Side-chain requirements for a minibinder against a DUF1416 domain-containing protein

The minibinder covered a surface of β-strands and adjoining loops on a DUF1416 domain-containing protein from Actinomycetes, where aromatic and small aliphatic side chains lay among polar and charged ones.

Target sequence: MTVSEAGSQAVVQGRVTQNGTAVPVGYARLLNSDGEFVAEVPLGEDGGFRFFAAPGNWTLRVLAPGDLRAERAVVASTGKVAEIDVAV

Starting binder: QPPWDDETIRKMLKSMMENGMDILEYNNISEETAKKLITIFKELKEEYGGDYELIVPTKENVYEV

Computed backbone of the complex, before any changes:
């Protein structure tokens, strides 16, 4: 499900794919501006993930079986949805 | 998937709380893991004293704590 309006929250969400196909096993992780681990969530069957992040600068790191990984810089802003599609 | 042990769950929930995240959502986890999350979250919620919410939709239930 896509959230087009976040109300008072800062939302970071997206989907993880490999070669155009959803990656249904793995984790999405948020690292804070100091590079420290803050949170992780498992990917959904559609490769989806969502965080209700505090406003700020985050690094989104994706980890999946077979040593698949990717990182993206993300800015979370109150009342906005940061939609980030990640190819691994 | 996430066979998080209790220590990992506690550290992660503490980290979210300390980094200003007041809504914690976990999708795609088993009932067993959800129960661990809820138990540990309740302990931390009392310790930290803030207004935190845990949302855990599983295949069988939607837990809101």
């Amino acid at each position: 499900m896509t959230v087009s309006e976040a109300g008072s929250q800062a939302v970071v969400q997206g989907r993880v794919t490999q070669n155009g196909t959803a990656v249904p096993v793995g984790y999405a992780r948020l690292l804070n501006s100091d590079g420290e681990f803050v949170a992780e969530v498992p990917l959904g069957e559609d490769g989806g993930f969502r965080f209700f992040a505090a406003p700020g600068n985050w690094t989104l790191r994706v980890l999946a079986p077979g040593d698949l990984r990717a990182e993206r810089a993300v800015v979370a802003s109150t009342g906005k949805v940061a939609e980030i599609d990640v190819a691994v | 998937q996430p066979p998080w042990d209790d220590e990992t769950i506690r550290k992660m929930l503490k980290s979210m709380m300390e980094n200003g995240m007041d809504i914690l959502e976990y999708n795609n986890i088993s009932e067993e893991t959800a129960k661990k999350l809820i138990t540990i979250f309740k302990e931390l919620k009392e310790e930290y004293g803030g207004d935190y919410e845990l949302i855990v939709p599983t295949k069988e239930n939607v837990y809101e704590v």

All structures were computer models, and changes in binding were predicted from them rather than measured. Each trial was made from, and compared with, the best design so far, termed the baseline.

(1) The edit P3Y replaced a proline in the binder's N-terminal loop that only grazed target Y27. Predicted binding was essentially unchanged, and the baseline stood. The tyrosine also merely brushed Y27, although binder N28 gained contact with target P42.

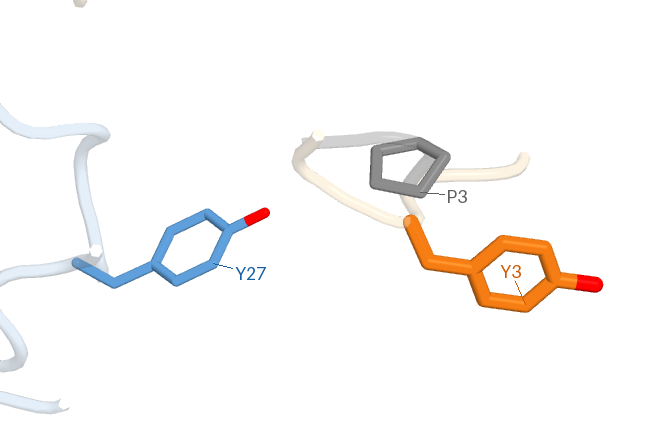
P3Y beside target Y27, with the old side chain in gray, the new one in orange and the target in blue. Each close-up shows one of several predicted models, with close polar atoms joined by dashes; the text counts only contacts that most of the models share.

(2) M21L altered a loop methionine that rested against target A53. The variant was predicted to bind far more weakly and was discarded. It could not be placed reliably on the target; possibly branched leucine fitted this site less well than flexible methionine.

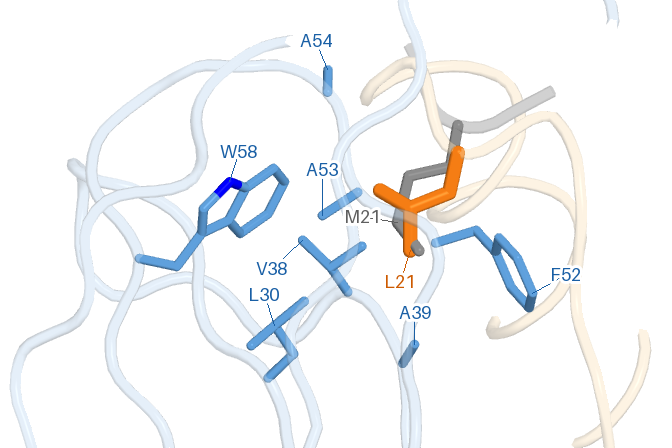
M21L with target L30, V38, A53 and W58.

(3) In the binder's first strand, I23E replaced an isoleucine lying against target Q9 and F52. Much weaker binding was predicted, and isoleucine was retained. No dependable complex emerged, but a carboxylate would plausibly be a poor partner for the nonpolar ring of F52.

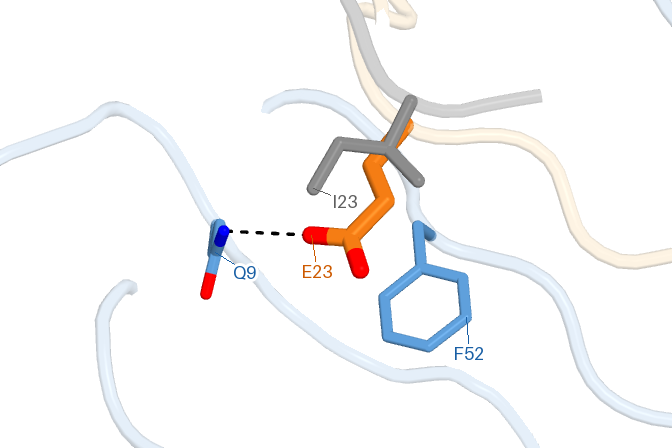
I23E with target Q9 and F52.

(4) P2V/S15L/N19D/N28Y changed two loops and the first helix. Binder P2 had touched target Y27 and P42, and binder N28 target L43 and G44. In the helix, S15 had hydrogen-bonded to the target backbone at F37 and V38, and N19 to target N32. The combination was predicted to bind far more weakly and was dropped. Its placement was uncertain, and no single edit could be blamed.

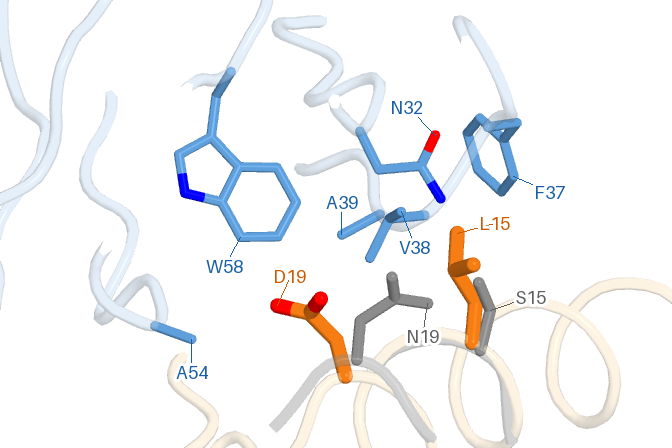
N19D and S15L, laid onto the earlier design's pose, with target N32, F37 and V38.

(5) Y26K put lysine in place of a first-strand tyrosine that contacted target V41. Predicted binding weakened sharply, so the starting design remained the baseline. No reliable arrangement was found, perhaps because a charge was poorly tolerated beside valine.

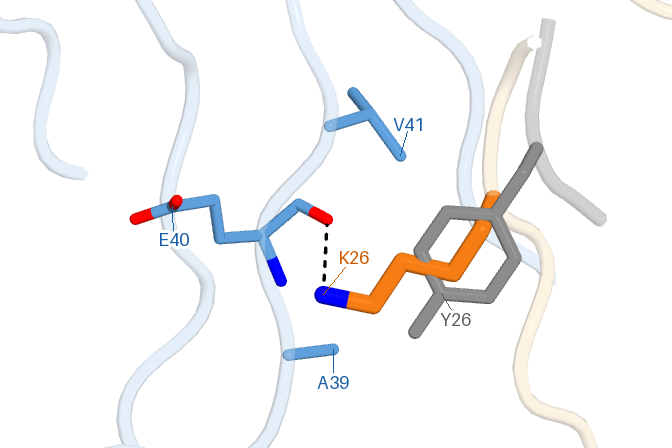
Y26K with target A39, E40 and V41.

(6) W4H/M21L/I23H/N28M removed a loop tryptophan that hydrogen-bonded to target E40 and lay against P42, along with the side chains meeting target A53, Q9, F52, L43 and G44. This variant was predicted to bind much more weakly and was set aside. It gave no trustworthy complex. M21L had been damaging alone, so the effects of the other edits remained unknown.

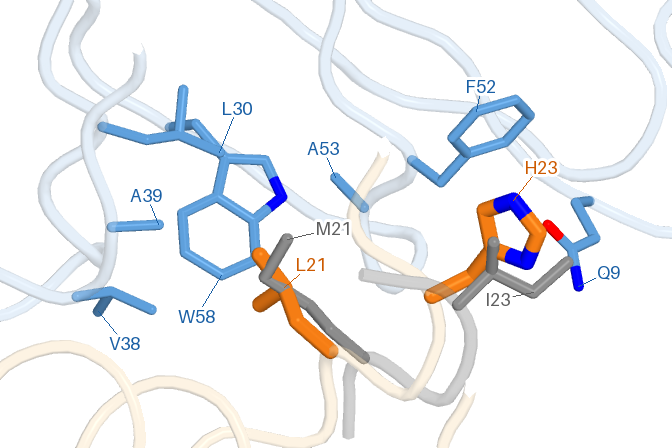
M21L and I23H with target Q9, F52 and A53.

(7) Y26F removed the hydroxyl from the strand tyrosine next to target V41. The design was predicted to bind more tightly and became the baseline. Phenylalanine only skimmed target E40 and V41, but binder G20 gained a backbone hydrogen bond with target Q9, binder D22 replaced I23 against Q9, and binder N28 reached target P42. The benefit may therefore have come from a resettling of nearby residues.

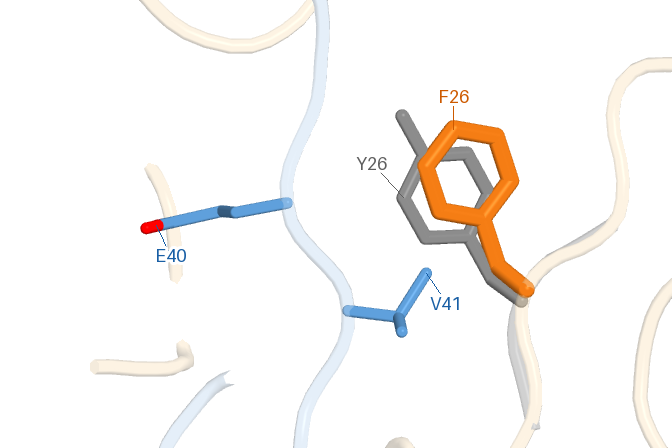
Y26F with target E40 and V41.

(8) I29E introduced a charge at a loop position that leaned on target P42. Weaker binding was predicted, and the edit was not kept. Glutamate still reached P42, but binder P2 and W4 lost contact with it, and binder M12 with target E40. A nonpolar partner for the proline ring probably helped to seat this region.

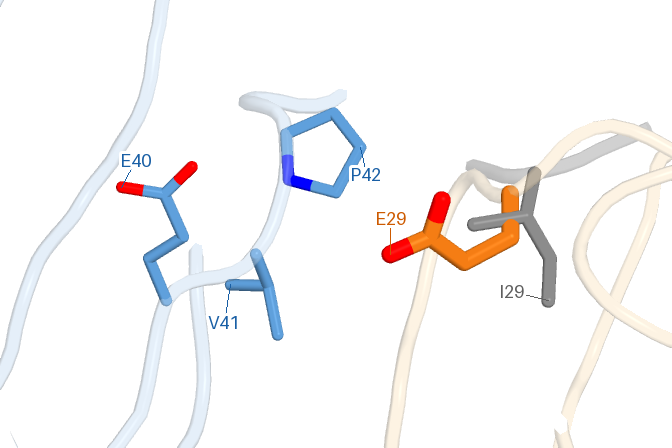
I29E with target E40, V41 and P42.

(9) D22E lengthened an acidic loop residue that touched target Q9 and shared a backbone hydrogen bond with it. The variant was predicted to bind more tightly, and the edit was carried forward with Y26F. Glutamate made the same contacts, which left the gain unexplained.

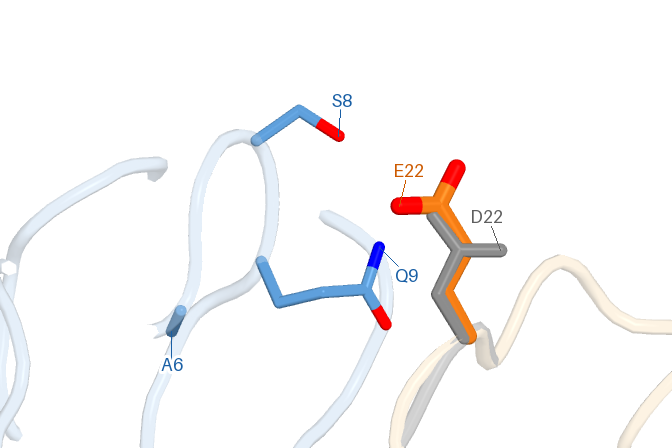
D22E with target A6, S8 and Q9.

(10) S15T/I23V/E25K/F26Y edited the helix serine bonded to the backbone of target F37, together with three strand residues. Of these, I23 had touched target A6 and F52, E25 had formed a salt bridge with target R50, and F26 had grazed target E40 and V41. Predicted binding was far weaker, leaving the baseline in place. No reliable complex was obtained. Repulsion between the new lysine and R50 was a plausible contributor, although the set also undid Y26F.

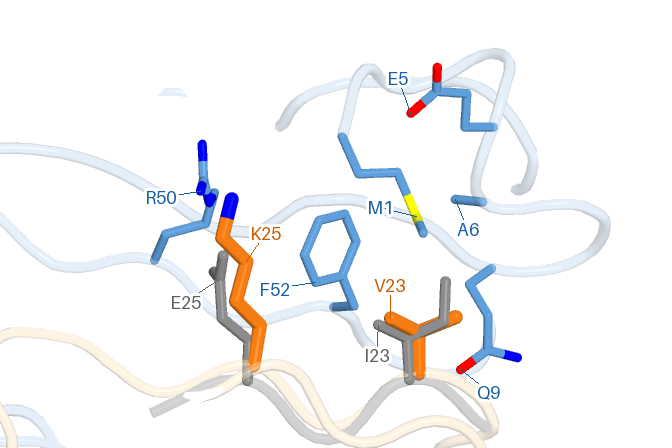
I23V and E25K, laid onto the earlier design's pose, with target A6, R50 and F52.

(11) At the binder's N-terminus, Q1V replaced a glutamine in marginal contact with target Y27. The design was predicted to bind more weakly and was rejected. Yet valine lay against Y27 and made a backbone hydrogen bond with it, while binder S15 gained a bond to the backbone of target V38. These added contacts did not account for the result.

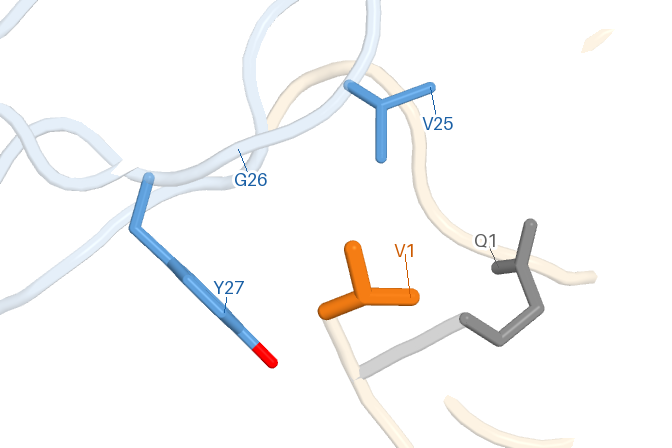
Q1V, with the old binder laid onto the new pose, beside target V25, G26 and Y27.

(12) P3E/S15I/I23W/E53Q changed the proline near target Y27, the serine on target F37 and V38, the isoleucine on target A6 and F52, and a second-strand glutamate that scarcely reached target M1. The prediction was for much weaker binding, and none of the edits was kept. Bulkier residues at binder positions 15 and 23 may have crowded the interface, but there was no dependable structure to confirm this.

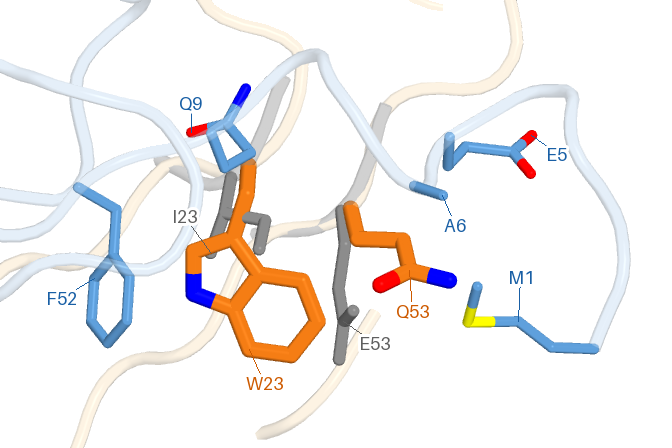
I23W and E53Q with target M1, A6 and F52.

(13) P3Y/T8F/E53K/P57I altered residues with little part in the interface. Binder P3 and E53 had brushed target Y27 and M1, respectively, while T8 in the first helix and P57 in the second strand had no persistent partner. The variant was predicted to bind more tightly and became the baseline. Binder Y3 now lay against target Y27 and E40, hydrogen-bonding to the latter, and binder F8 covered target F37 and E40. Binder W4 also reached Y27, whereas P2 lost its contacts. As K53 and I57 made no lasting contact, the new rings seemed the likelier cause, though no edit was isolated and P3Y alone had earlier been neutral.

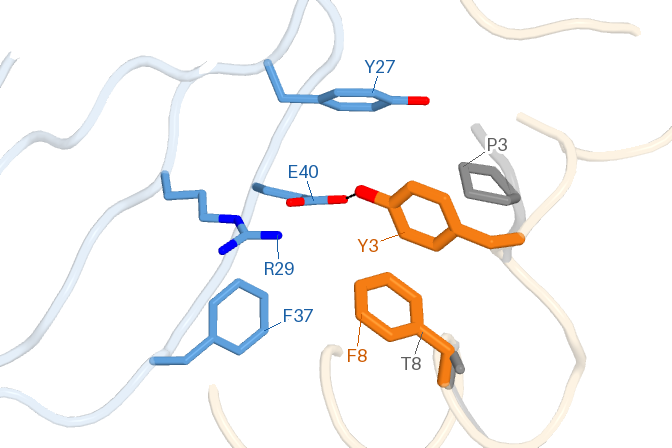
P3Y and T8F with target Y27, R29, F37 and E40.

(14) Y3D/W4Y/F8T/M16Q replaced the three aromatics around target E40 and a helix methionine resting on target V38 and A39. Binding was predicted to be far weaker, and the baseline held. Binder D3 and T8 had no steady partners, Y4 kept only E40, and M12 lost target A39 and E40. Binder Q16 retained the methionine's contacts and added a hydrogen bond to the V38 backbone. This and new contacts from binder M21 and I23 apparently could not offset the reduced nonpolar cover.

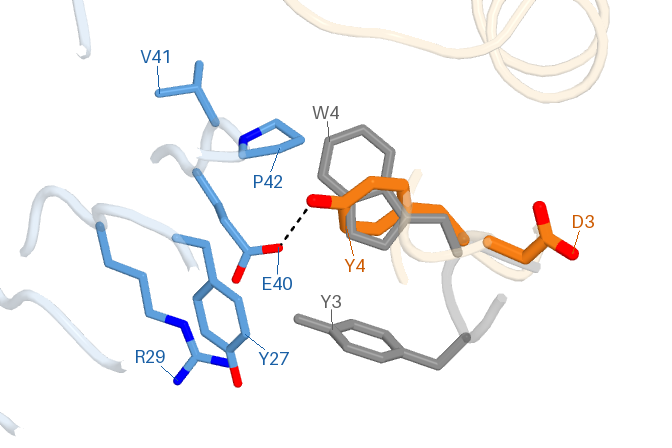
W4Y and Y3D with target Y27, E40 and P42.

(15) S15G removed the helix side chain that touched target V38 and hydrogen-bonded to the F37 backbone. Predicted binding stayed about the same, and serine was retained. Glycine lost the bond and hardly met V38, which suggested that these interactions contributed little.

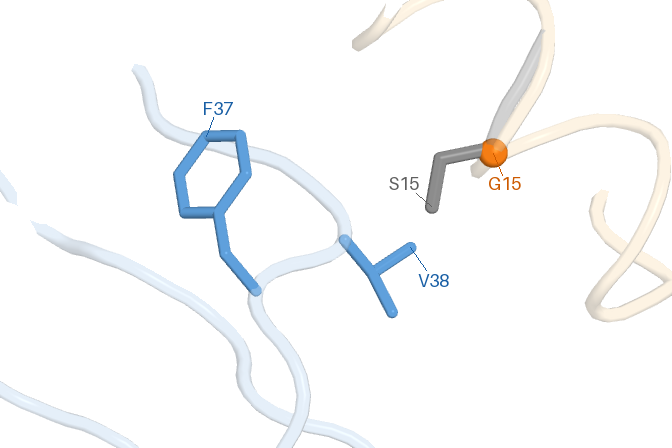
S15G with target F37 and V38.

(16) Y3Q/F8V/M21F/I23K exchanged two rings covering target Y27, F37 and E40, the methionine on target A53 and the isoleucine on target F52. The variant was predicted to bind far more weakly and was not adopted. Binder F21 reached a broad nonpolar patch including target L30, V38 and W58, and K23 still met target F52. However, binder Q3 and V8 made no steady contact, and W4 lost its hold on target E40. Disruption of the aromatic cluster may have outweighed any benefit from F21.

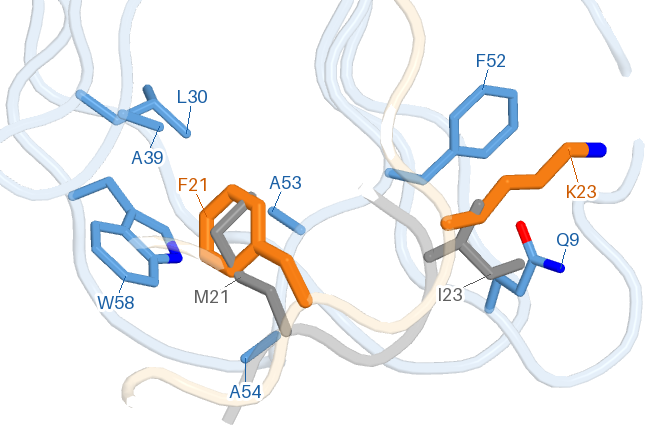
M21F and I23K with target L30, F52, A53 and W58.

The best design was that of trial 13, which carried P3Y/T8F/D22E/Y26F/E53K/P57I. Its interface was modelled with confidence, and it was predicted to bind far more tightly than the starting design.

Final binder: QPYWDDEFIRKMLKSMMENGMEILEFNNISEETAKKLITIFKELKEEYGGDYKLIVITKENVYEV

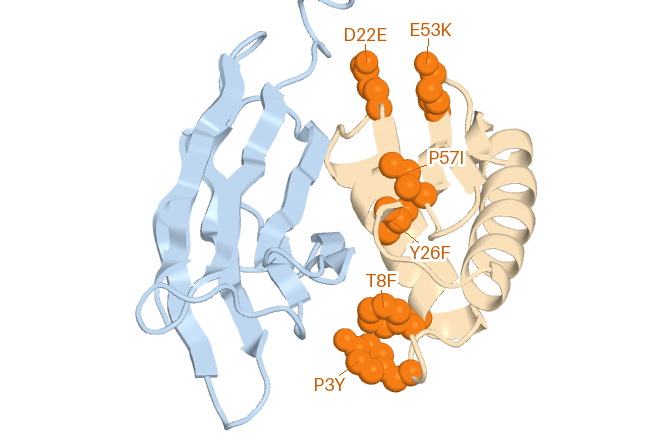
The final complex, with the target in pale blue, the binder in pale orange and side chains that differ from the start as orange spheres.

Overall, the predictions favored aromatic residues at binder positions 3, 4 and 8, covering target Y27, F37 and P42, with the first two donating hydrogen bonds to target E40. The preferred interface also kept methionines at binder positions 12, 16 and 21 over target F37 to A39 and A53, isoleucines at 23 and 29 against target F52 and P42, and glutamate at 25 opposite target R50. In the binder, phenylalanine was favored at 26 and glutamate at 22, while either serine or glycine served at 15. The predictions argued against leucine at 21, glutamate at 23 or 29, lysine at 26 and valine at 1. Enlarging residue 15, reversing the charge at 25 and stripping the aromatic cluster also appeared unfavorable, though each was examined only alongside other edits.